Researcher: The target is the molybdopterin synthase sulfur carrier subunit from Xanthomonadales.

Target sequence: MSVTVTVLYFASLREAAGIEREQVQTAAADLRALYAELDARHGLRWPSQRLRVAVDGAFVGWDDALREGSEVVFIPPVSGG

Starting antibody Fv: VH: QVQLQESGPGLVKPSETLSLTCTVSGFSISDGFLHWVRQAPGKGLEWLGVIFSYGETHYNTPFTSRLTISVDTSKNQFSLKLSSVTAADTAVYYCARVETPDSEHWGQGTLVTVSS VL: EIVLTQSPDFQSVTPKEKVTITCRASQSIYYKLHWYQQKPDQSPKLLIKHASESMSGIPSRFSGSGSGTDFTLTINSLEAEDAATYYCQQIRSMLWTFGQGTKLEIK

Here is the predicted structure of the unmutated complex.
């Protein structure tokens, strides 16, 4: 089943993708699959194990399913201070 | 239990900087999206901005030149600074935190009056 | 930018009556709308999340409905303690926006 989500890219992911946001129609079963699809498309460089994922302004799990209209954010690692 | 509490001076002079701190207990500040919202007397709720991931910030457009939101993980606190205040910045200021889709918490709010 | 417009701005109501408050979004926000109740001198209280999901402890007379751009908060058989200002909020984006508020007063 295909859904449409909005993906936001921050920091190094924004630089790698070359865009801040995009609307994505996808059949990905979960957020991990969505990230793999977008990594293949843009060359995002971080494995999902090094990132956190949020949907609609809240942290969620990588195995959570996508819902129509979600705002998805992939959050790259924070540099040590 | 999860609690958020705003603190800071209740009175700020015009043209100075309004500075508030939200102290969080019951969870790590790094595990959430941290928001500031205000409400001028007799007015509606106005979102100011959000901070997450140790420094990623987004501000409501009218405030982009005056507003700074920051986090201090060692104190489990996050802060708001609003520069060049006027009487229009008099409001109750609330901090709020979202961790998961089912977890949202608000502080009790603190009134800041801008007056000479 | 997602603008939320509530209707009405103000309503004088009689206890036991059904009250309907609407919130219209400037673009589709799917089901991603919250409703808050705010009584004088109190912080906002989340009543309904995700358009229709009542929070724990909220009286059953409160319900929410809608999706897309048109949303409704309904109070079935108003109680005197329901006199308050009600706000809708969109959470489709982490850049929150709120409706301007609907104030309910008891006749």
């Amino acid at each position: 089943m295909s859904v449409t989500v909005t993906v936001l890219y921050f920091a190094s992911l924004r630089e790698a993708a070359g865009i801040e946001r995009e609307q994505v129609q996808t059949a990905a079963a979960d957020l991990r699959a969505l990230y793999a699809e977008l990594d293949a498309r843009h060359g995002l460089r971080w494995p999902s194990q090094r990132l956190r994922v949020a949907v609609d302004g809240a942290f969620v799990g990588w195995d959570d399913a996508l819902r129509e209209g979600s705002e998805v954010v992939f959050i790259p690692p924070v540099s040590g201070g | 239990q999860v609690q958020l509490q705003e603190s800071g001076p209740g009175l700020v002079k015009p043209s100075e900087t309004l500075s508030l701190t939200c102290t969080v207990s019951g969870f790590s500040i790094s595990d959430g999206f941290l928001h500031w919202v205000r409400q001028a007397p007799g007015k509606g709720l106005e979102w100011l901005g959000v901070i997450f991931s140790y420094g990623e910030t987004h501000y409501n457009t009218p405030f982009t030149s005056r507003l700074t939101i920051s986090v201090d993980t060692s104190k489990n606190q996050f802060s708001l600074k609003l520069s060049s205040v006027t009487a229009a910045d008099t409001a109750v200021y609330y901090c709020a935190r979202v961790e998961t889709p089912d977890s949202e918490h608000w502080g009790q709010g603190t009134l800041v009056t801008v007056s000479s | 930018e997602i603008v939320l417009t509530q209707s009405p701005d103000f309503q004088s109501v009689t206890p036991k009556e059904k009250v309907t408050i609407t919130c219209r979004a400037s673009q589709s926000i799917y089901y991603k709308l919250h409703w808050y109740q705010q009584k004088p001198d109190q912080s906002p209280k989340l009543l309904i999340k995700h358009a229709s999901e009542s929070m724990s402890g909220i009286p059953s007379r409160f319900s929410g409905s809608g999706s897309g751009t048109d949303f409704t908060l309904t109070i079935n058989s108003l109680e005197a303690e329901d006199a308050a200002t009600y706000y809708c909020q969109q959470i489709r984006s982490m850049l929150w926006t709120f409706g301007q508020g609907t104030k309910l007063e008891i006749k």

Modeller: Every structure and every gain, loss or neutral effect here is computed rather than measured.

Researcher: Numbering each chain sequentially, with H: for heavy, L: for light and target residues unprefixed, how do Y to L at position H:54, E to I at H:56 and E to H at H:99 affect the bound state?

Modeller: It is predicted to be greatly stabilised, and this candidate becomes the parent sequence. In CDR-H2, H:L54 still packs against V78, while H:I56 replaces a charge beside F10 with hydrocarbon, plausibly a better match. In CDR-H3, H:H99 keeps the backbone hydrogen bond to F59 and adds packing against it. L:R92 loses its T6 and G69 contacts. No single mutation can take the credit.

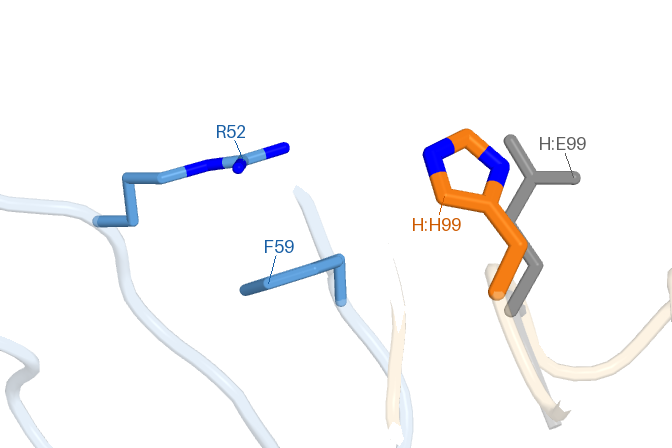
E to H at position H:99 beside R52 and F59, with the old side chain gray, the new one orange and target residues blue. These views use one predicted model apiece and draw its polar contacts as dashes; some don't hold up in repeat predictions, and the text doesn't count them.

Researcher: Could S to D at position H:53, H to V at H:99 and M to F at L:94 weaken the interaction?

Modeller: Yes, the predicted weakening is large. H:D53 gains a salt bridge to R52, and L:F94 settles against L8, E71 and V73, but H:V99 loses both F59 contacts. That loss may outweigh the additions.

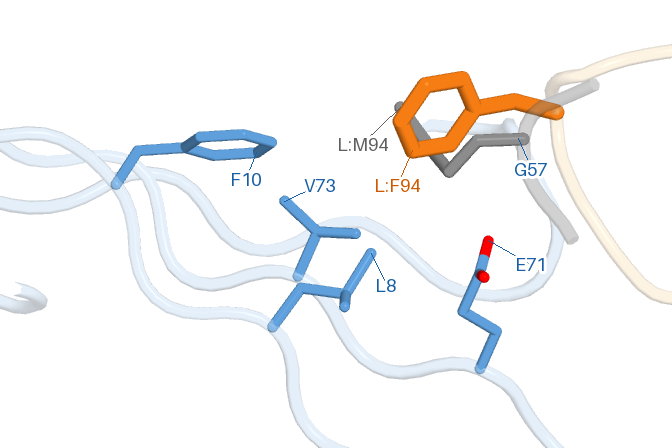
M to F at position L:94, with L8, F10, G57, E71 and V73.

Researcher: Any binding benefit from I to K at position H:56 and M to T at L:94?

Modeller: None; they are a major predicted liability. The candidate cannot be placed reliably, so contacts offer no explanation. A charged lysine may suit F10 poorly.

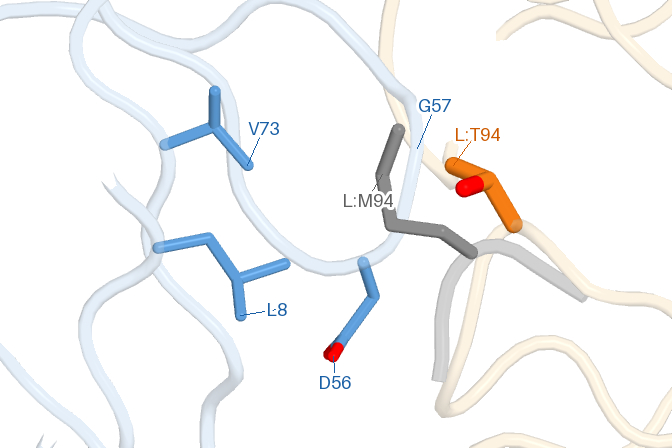
M to T at position L:94, overlaid on the parent's pose near L8, D56, G57 and V73.

Researcher: How would you characterise the impact of S to V at position H:53 and H to E at H:99?

Modeller: The modelled bound state is destabilised. H:V53 gains contact with I75, while H:E99 retains the backbone bond to F59 but gives up the packing, suggesting that the histidine ring matters.

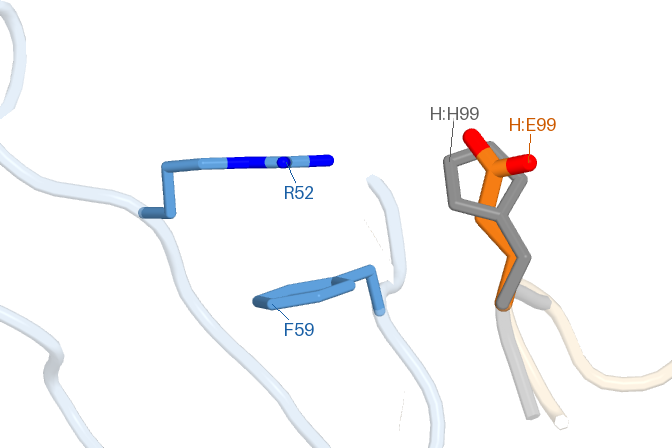
H to E at position H:99, with R52 and F59.

Researcher: Could F to I at position H:33, V to I at H:98 and K to E at L:32 weaken binding?

Modeller: Yes, severely in the prediction, with no dependable pose. In the parent sequence, H:F33 covers A54, G57, A58 and F59, H:V98 meets A58, and L:K32 pairs with D56. Losing the ring or facing D56 with another acid could each hurt.

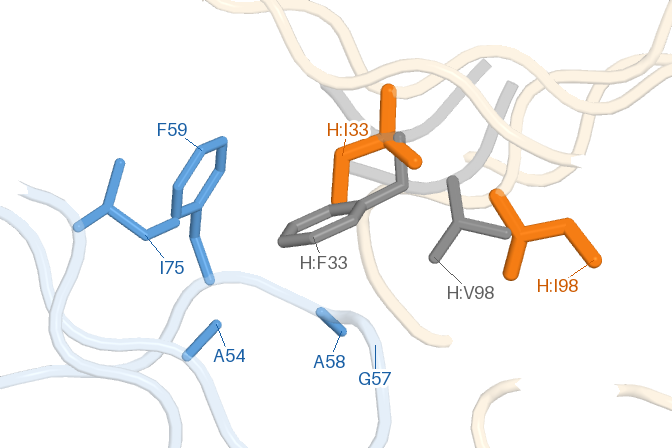
F to I at position H:33 and V to I at H:98, overlaid on the parent's pose near A54, G57, A58 and F59.

Researcher: Any benefit from G to S at position H:32 and F to M at H:33?

Modeller: None; this CDR-H1 pair is a predicted liability. H:S32, like the glycine, only grazes F59. H:M33 keeps G57 and F59 but loses A54 and A58, so a flexible chain seems to cover this patch less well than a flat ring.

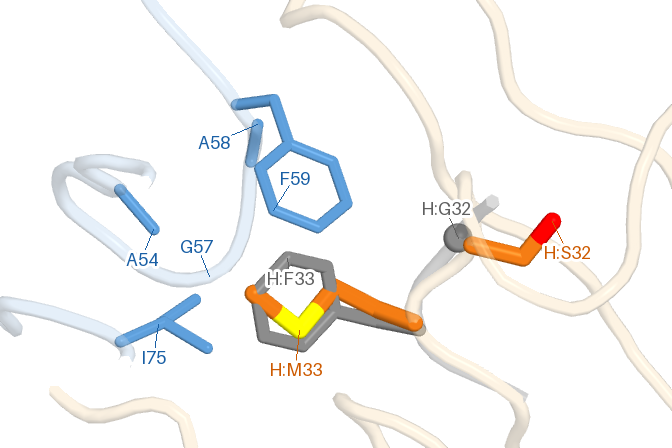
F to M at position H:33 and G to S at H:32, with A54, G57, A58 and F59.

Researcher: What do F to L at position H:33 and Y to N at L:30 do to the bound state?

Modeller: It is computed to be strongly destabilised, and its geometry is uncertain. Two aromatic rings go together, one from the patch around G57 and one from E68 and G69. Either loss could be responsible.

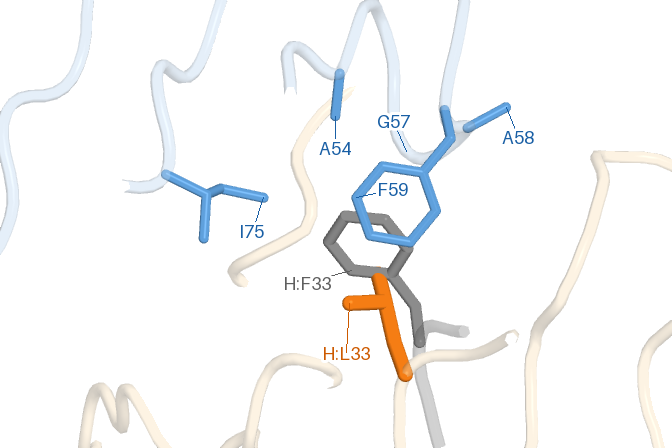
F to L at position H:33, with A54, G57, A58, F59 and I75.

Researcher: Could H to V at position H:99 and R to K at L:92 weaken the interaction?

Modeller: Yes, weaker binding is expected. Position L:92 makes only marginal contact with either side chain. H:V99 keeps the backbone bond but stops packing against F59, the likelier cause.

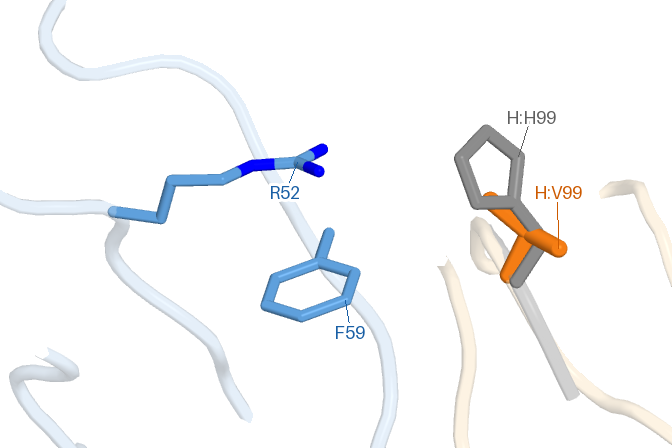
H to V at position H:99, with R52 and F59.

Researcher: Any binding benefit from F to L at position H:52 and P to A at H:101?

Modeller: None; binding is predicted to suffer. H:F52 rests against F10 and I75, and H:P101 against A58 and V60. Their smaller replacements hardly reach the target, probably leaving these hydrophobic surfaces less covered.

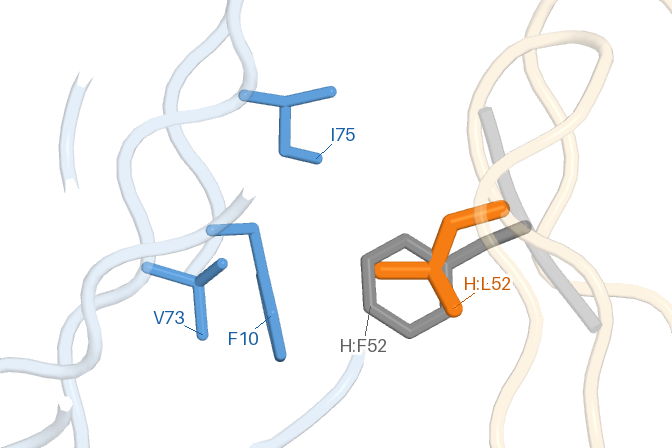
F to L at position H:52, with F10, V73 and I75.

Researcher: How would you characterise S to T at position H:30 with H to V at H:99?

Modeller: The modelled complex is destabilised. Neither residue at H:30 engages the target consistently, which again points to the lost packing between H:99 and F59.

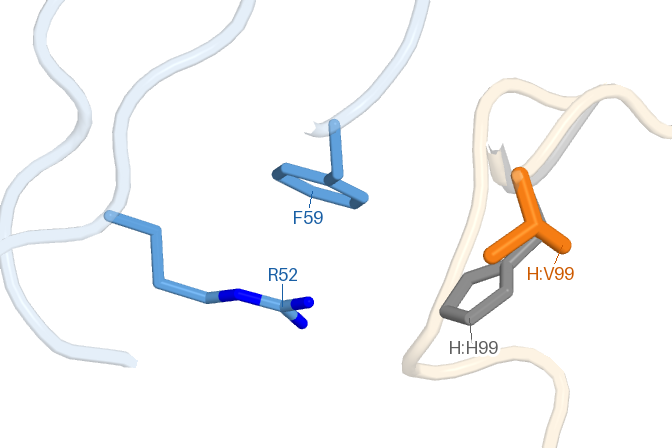
H to V at position H:99, beside R52 and F59.

Researcher: Could S to H at position H:53 and S to N at L:93 weaken the interaction?

Modeller: Unlikely; they are predicted to strengthen it, and this candidate becomes the parent sequence. Both serines only skim the target. H:H53 now nestles against F10, I75, P76 and V78 and hydrogen bonds to the P76 backbone. In CDR-L3, the L:N93 backbone bonds to E71. L:Y31 also gains hydrogen bonds to D56 and S70. This candidate alone cannot separate the two mutations.

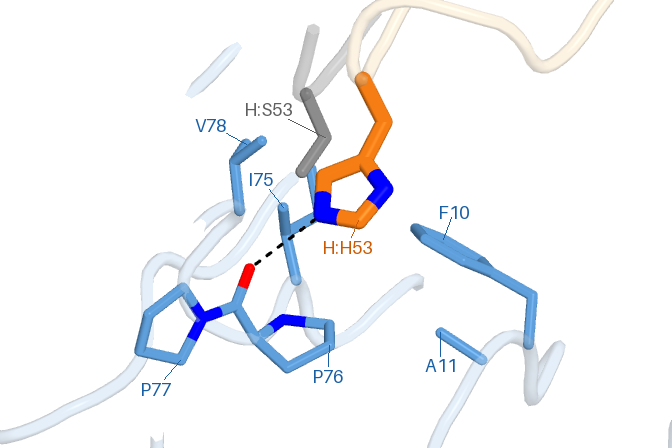
S to H at position H:53, with F10, I75, P76 and V78.

Researcher: Any benefit from H to G at position H:53, N to D at L:93 and M to F at L:94?

Modeller: No predicted benefit or harm, so the parent sequence stays. Glycine gives up the histidine's packing and hydrogen bond. L:D93 keeps the backbone bond and adds a salt bridge to R21, though its charge sits near acidic E71. L:F94 adds packing against L8, G57 and V73. Gains and losses may cancel.

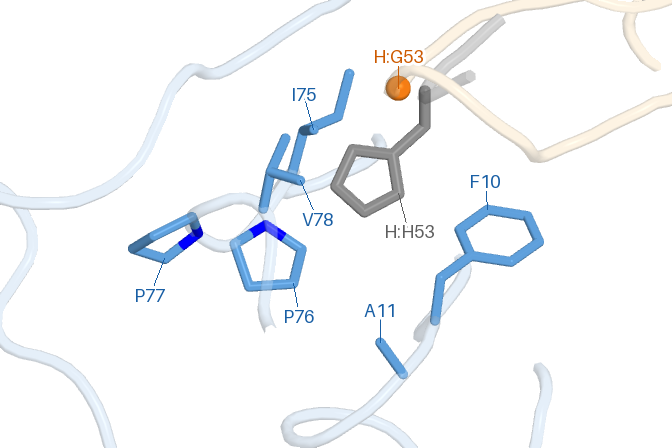
H to G at position H:53, with F10, I75, P76 and V78.

Researcher: How do G to V at position H:32 and L to V at H:54 affect the bound state?

Modeller: It is predicted to be greatly destabilised. The contacts do not explain this: H:32 still brushes F59, and H:54 still meets V78. Branched valine might strain either loop.

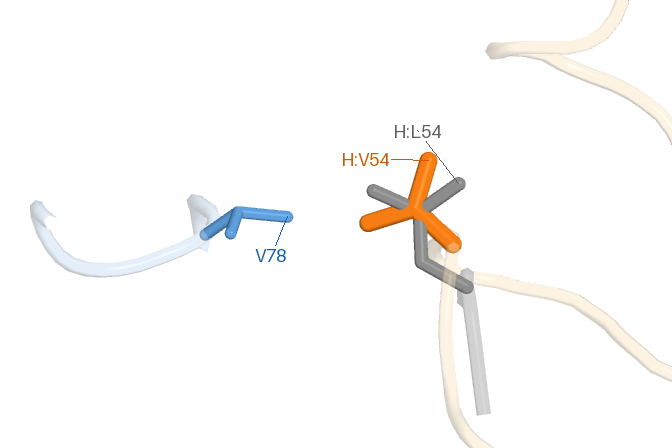
L to V at position H:54, with V78.

Researcher: Could H to V at position H:53 and T to S at H:100 weaken binding?

Modeller: Unlikely; it is expected to stay similar, and the parent sequence is kept. H:V53 packs only against I75, and H:100 remains at the fringe of A58 and F59. The histidine's extra contacts therefore seem dispensable.

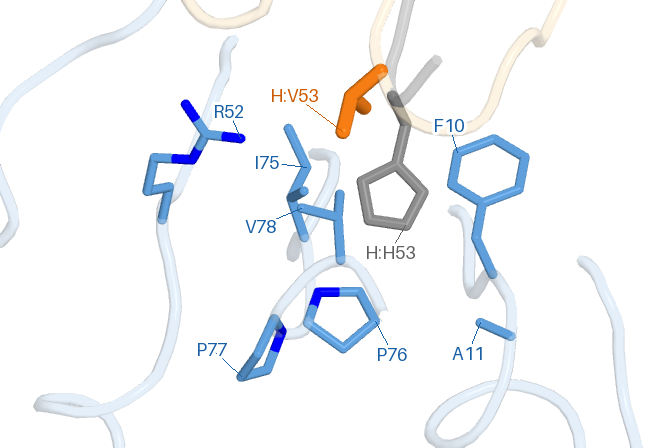
H to V at position H:53, with F10, R52, I75, P76 and V78.

Researcher: Any binding benefit from H to V at position H:99 and N to S at L:93?

Modeller: None; the predicted cost is large. H:99 loses its F59 packing and L:93 its bond to E71, while L:Y31 lets go of D56. Loosening both chains' contacts at once may explain the size.

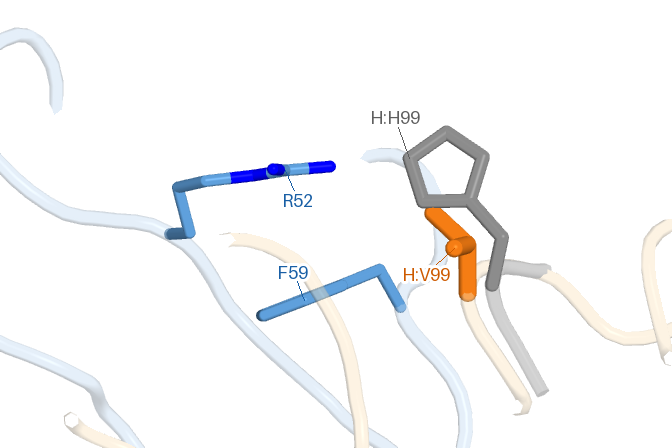
H to V at position H:99, near R52 and F59.

Researcher: How would you characterise H to S at position H:53 with N to D at L:93?

Modeller: Predicted stability is about unaltered, so the parent sequence stands. H:S53 only skims I75 and V78, while L:D93 keeps the backbone bond to E71 and pairs with R21. This candidate differs from the previous parent sequence only at L:93, yet matches the current one, suggesting that this position can supply the gain.

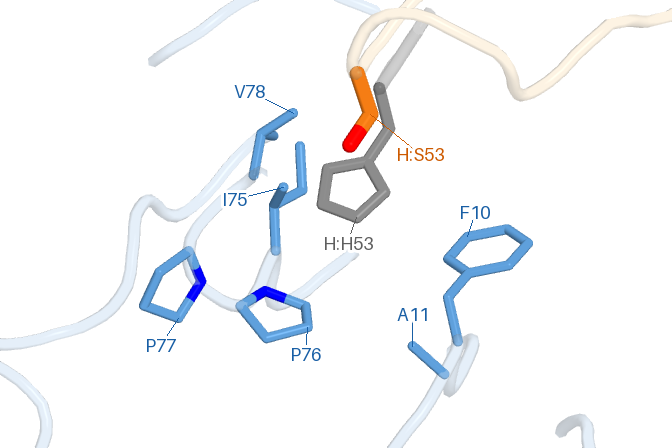
H to S at position H:53, with F10, I75, P76 and V78.

Researcher: Could F to T at position H:52 and Y to E at L:30 weaken the interaction?

Modeller: Yes, a large loss is predicted. H:T52 no longer reaches F10, and neighbouring H:H53 loses I75 and P76. In CDR-L1, L:E30 gives up the tyrosine's packing against E68 and G69, and an acid may be unwelcome near E68.

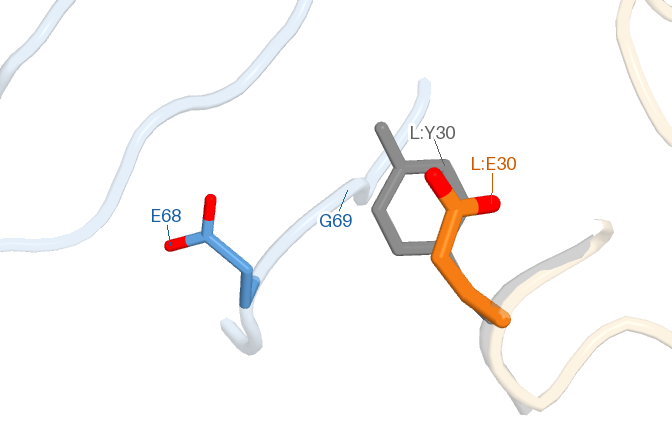
Y to E at position L:30, with E68 and G69.

Researcher: Any benefit from D to E at position H:31, T to S at H:100 and Y to F at L:31?

Modeller: None; together they are a serious predicted liability. The longer H:E31 loses the R52 salt bridge, although H:H99 gains a hydrogen bond there. Without its hydroxyl, L:F31 still rests against R67 but cannot bond to D56 or S70. H:100 stays marginal, so the lost polar contacts are the likelier cause.

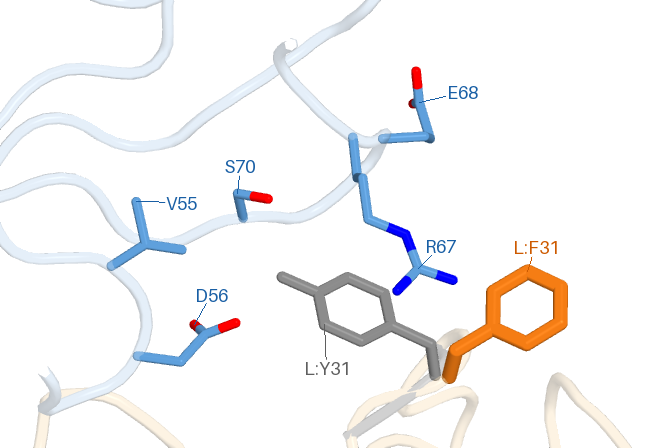
Y to F at position L:31, with D56, R67 and S70.

Researcher: Which candidate comes out best overall?

Modeller: The one carrying H:H53, H:L54, H:I56, H:H99 and L:N93. It is predicted to bind far better than the start, with a confidently modelled interface.

Its sequence: VH: QVQLQESGPGLVKPSETLSLTCTVSGFSISDGFLHWVRQAPGKGLEWLGVIFHLGITHYNTPFTSRLTISVDTSKNQFSLKLSSVTAADTAVYYCARVHTPDSEHWGQGTLVTVSS VL: EIVLTQSPDFQSVTPKEKVTITCRASQSIYYKLHWYQQKPDQSPKLLIKHASESMSGIPSRFSGSGSGTDFTLTINSLEAEDAATYYCQQIRNMLWTFGQGTKLEIK

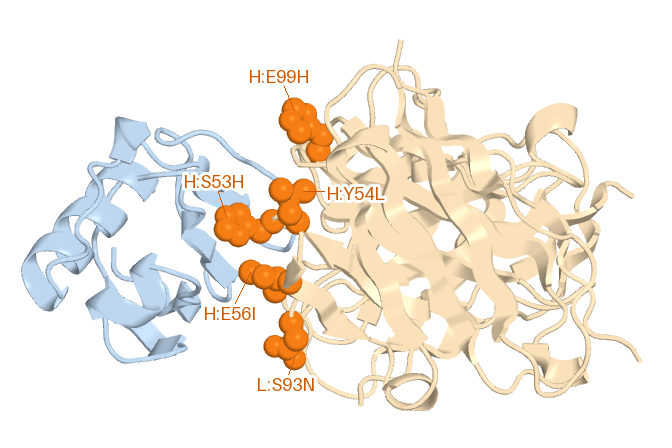
The whole final complex, with the target pale blue, the binder pale orange and side chains that differ from the start as orange spheres.

Researcher: What does this target want from a binder?

Modeller: The predictions favour rings against the stretch from A54 to V60: phenylalanine at H:33 and histidine at H:99, supported by H:V98 and H:P101. Around F10 and V78 they favour hydrophobic H:F52, H:L54 and H:I56, while H:53 tolerates several side chains.

The preferred polar contacts are H:D31 with R52, L:Y31 and L:K32 with D56, and asparagine or aspartate at L:93, whose backbone bonds to E71. L:Y30 covers E68 and G69.

The predictions argue against shrinking the aromatic residues, replacing H:G32, putting valine or glutamate at H:99, charging H:56, or adding acids at L:30 and L:32. Because the mutations come in groups, each of these preferences remains an inference.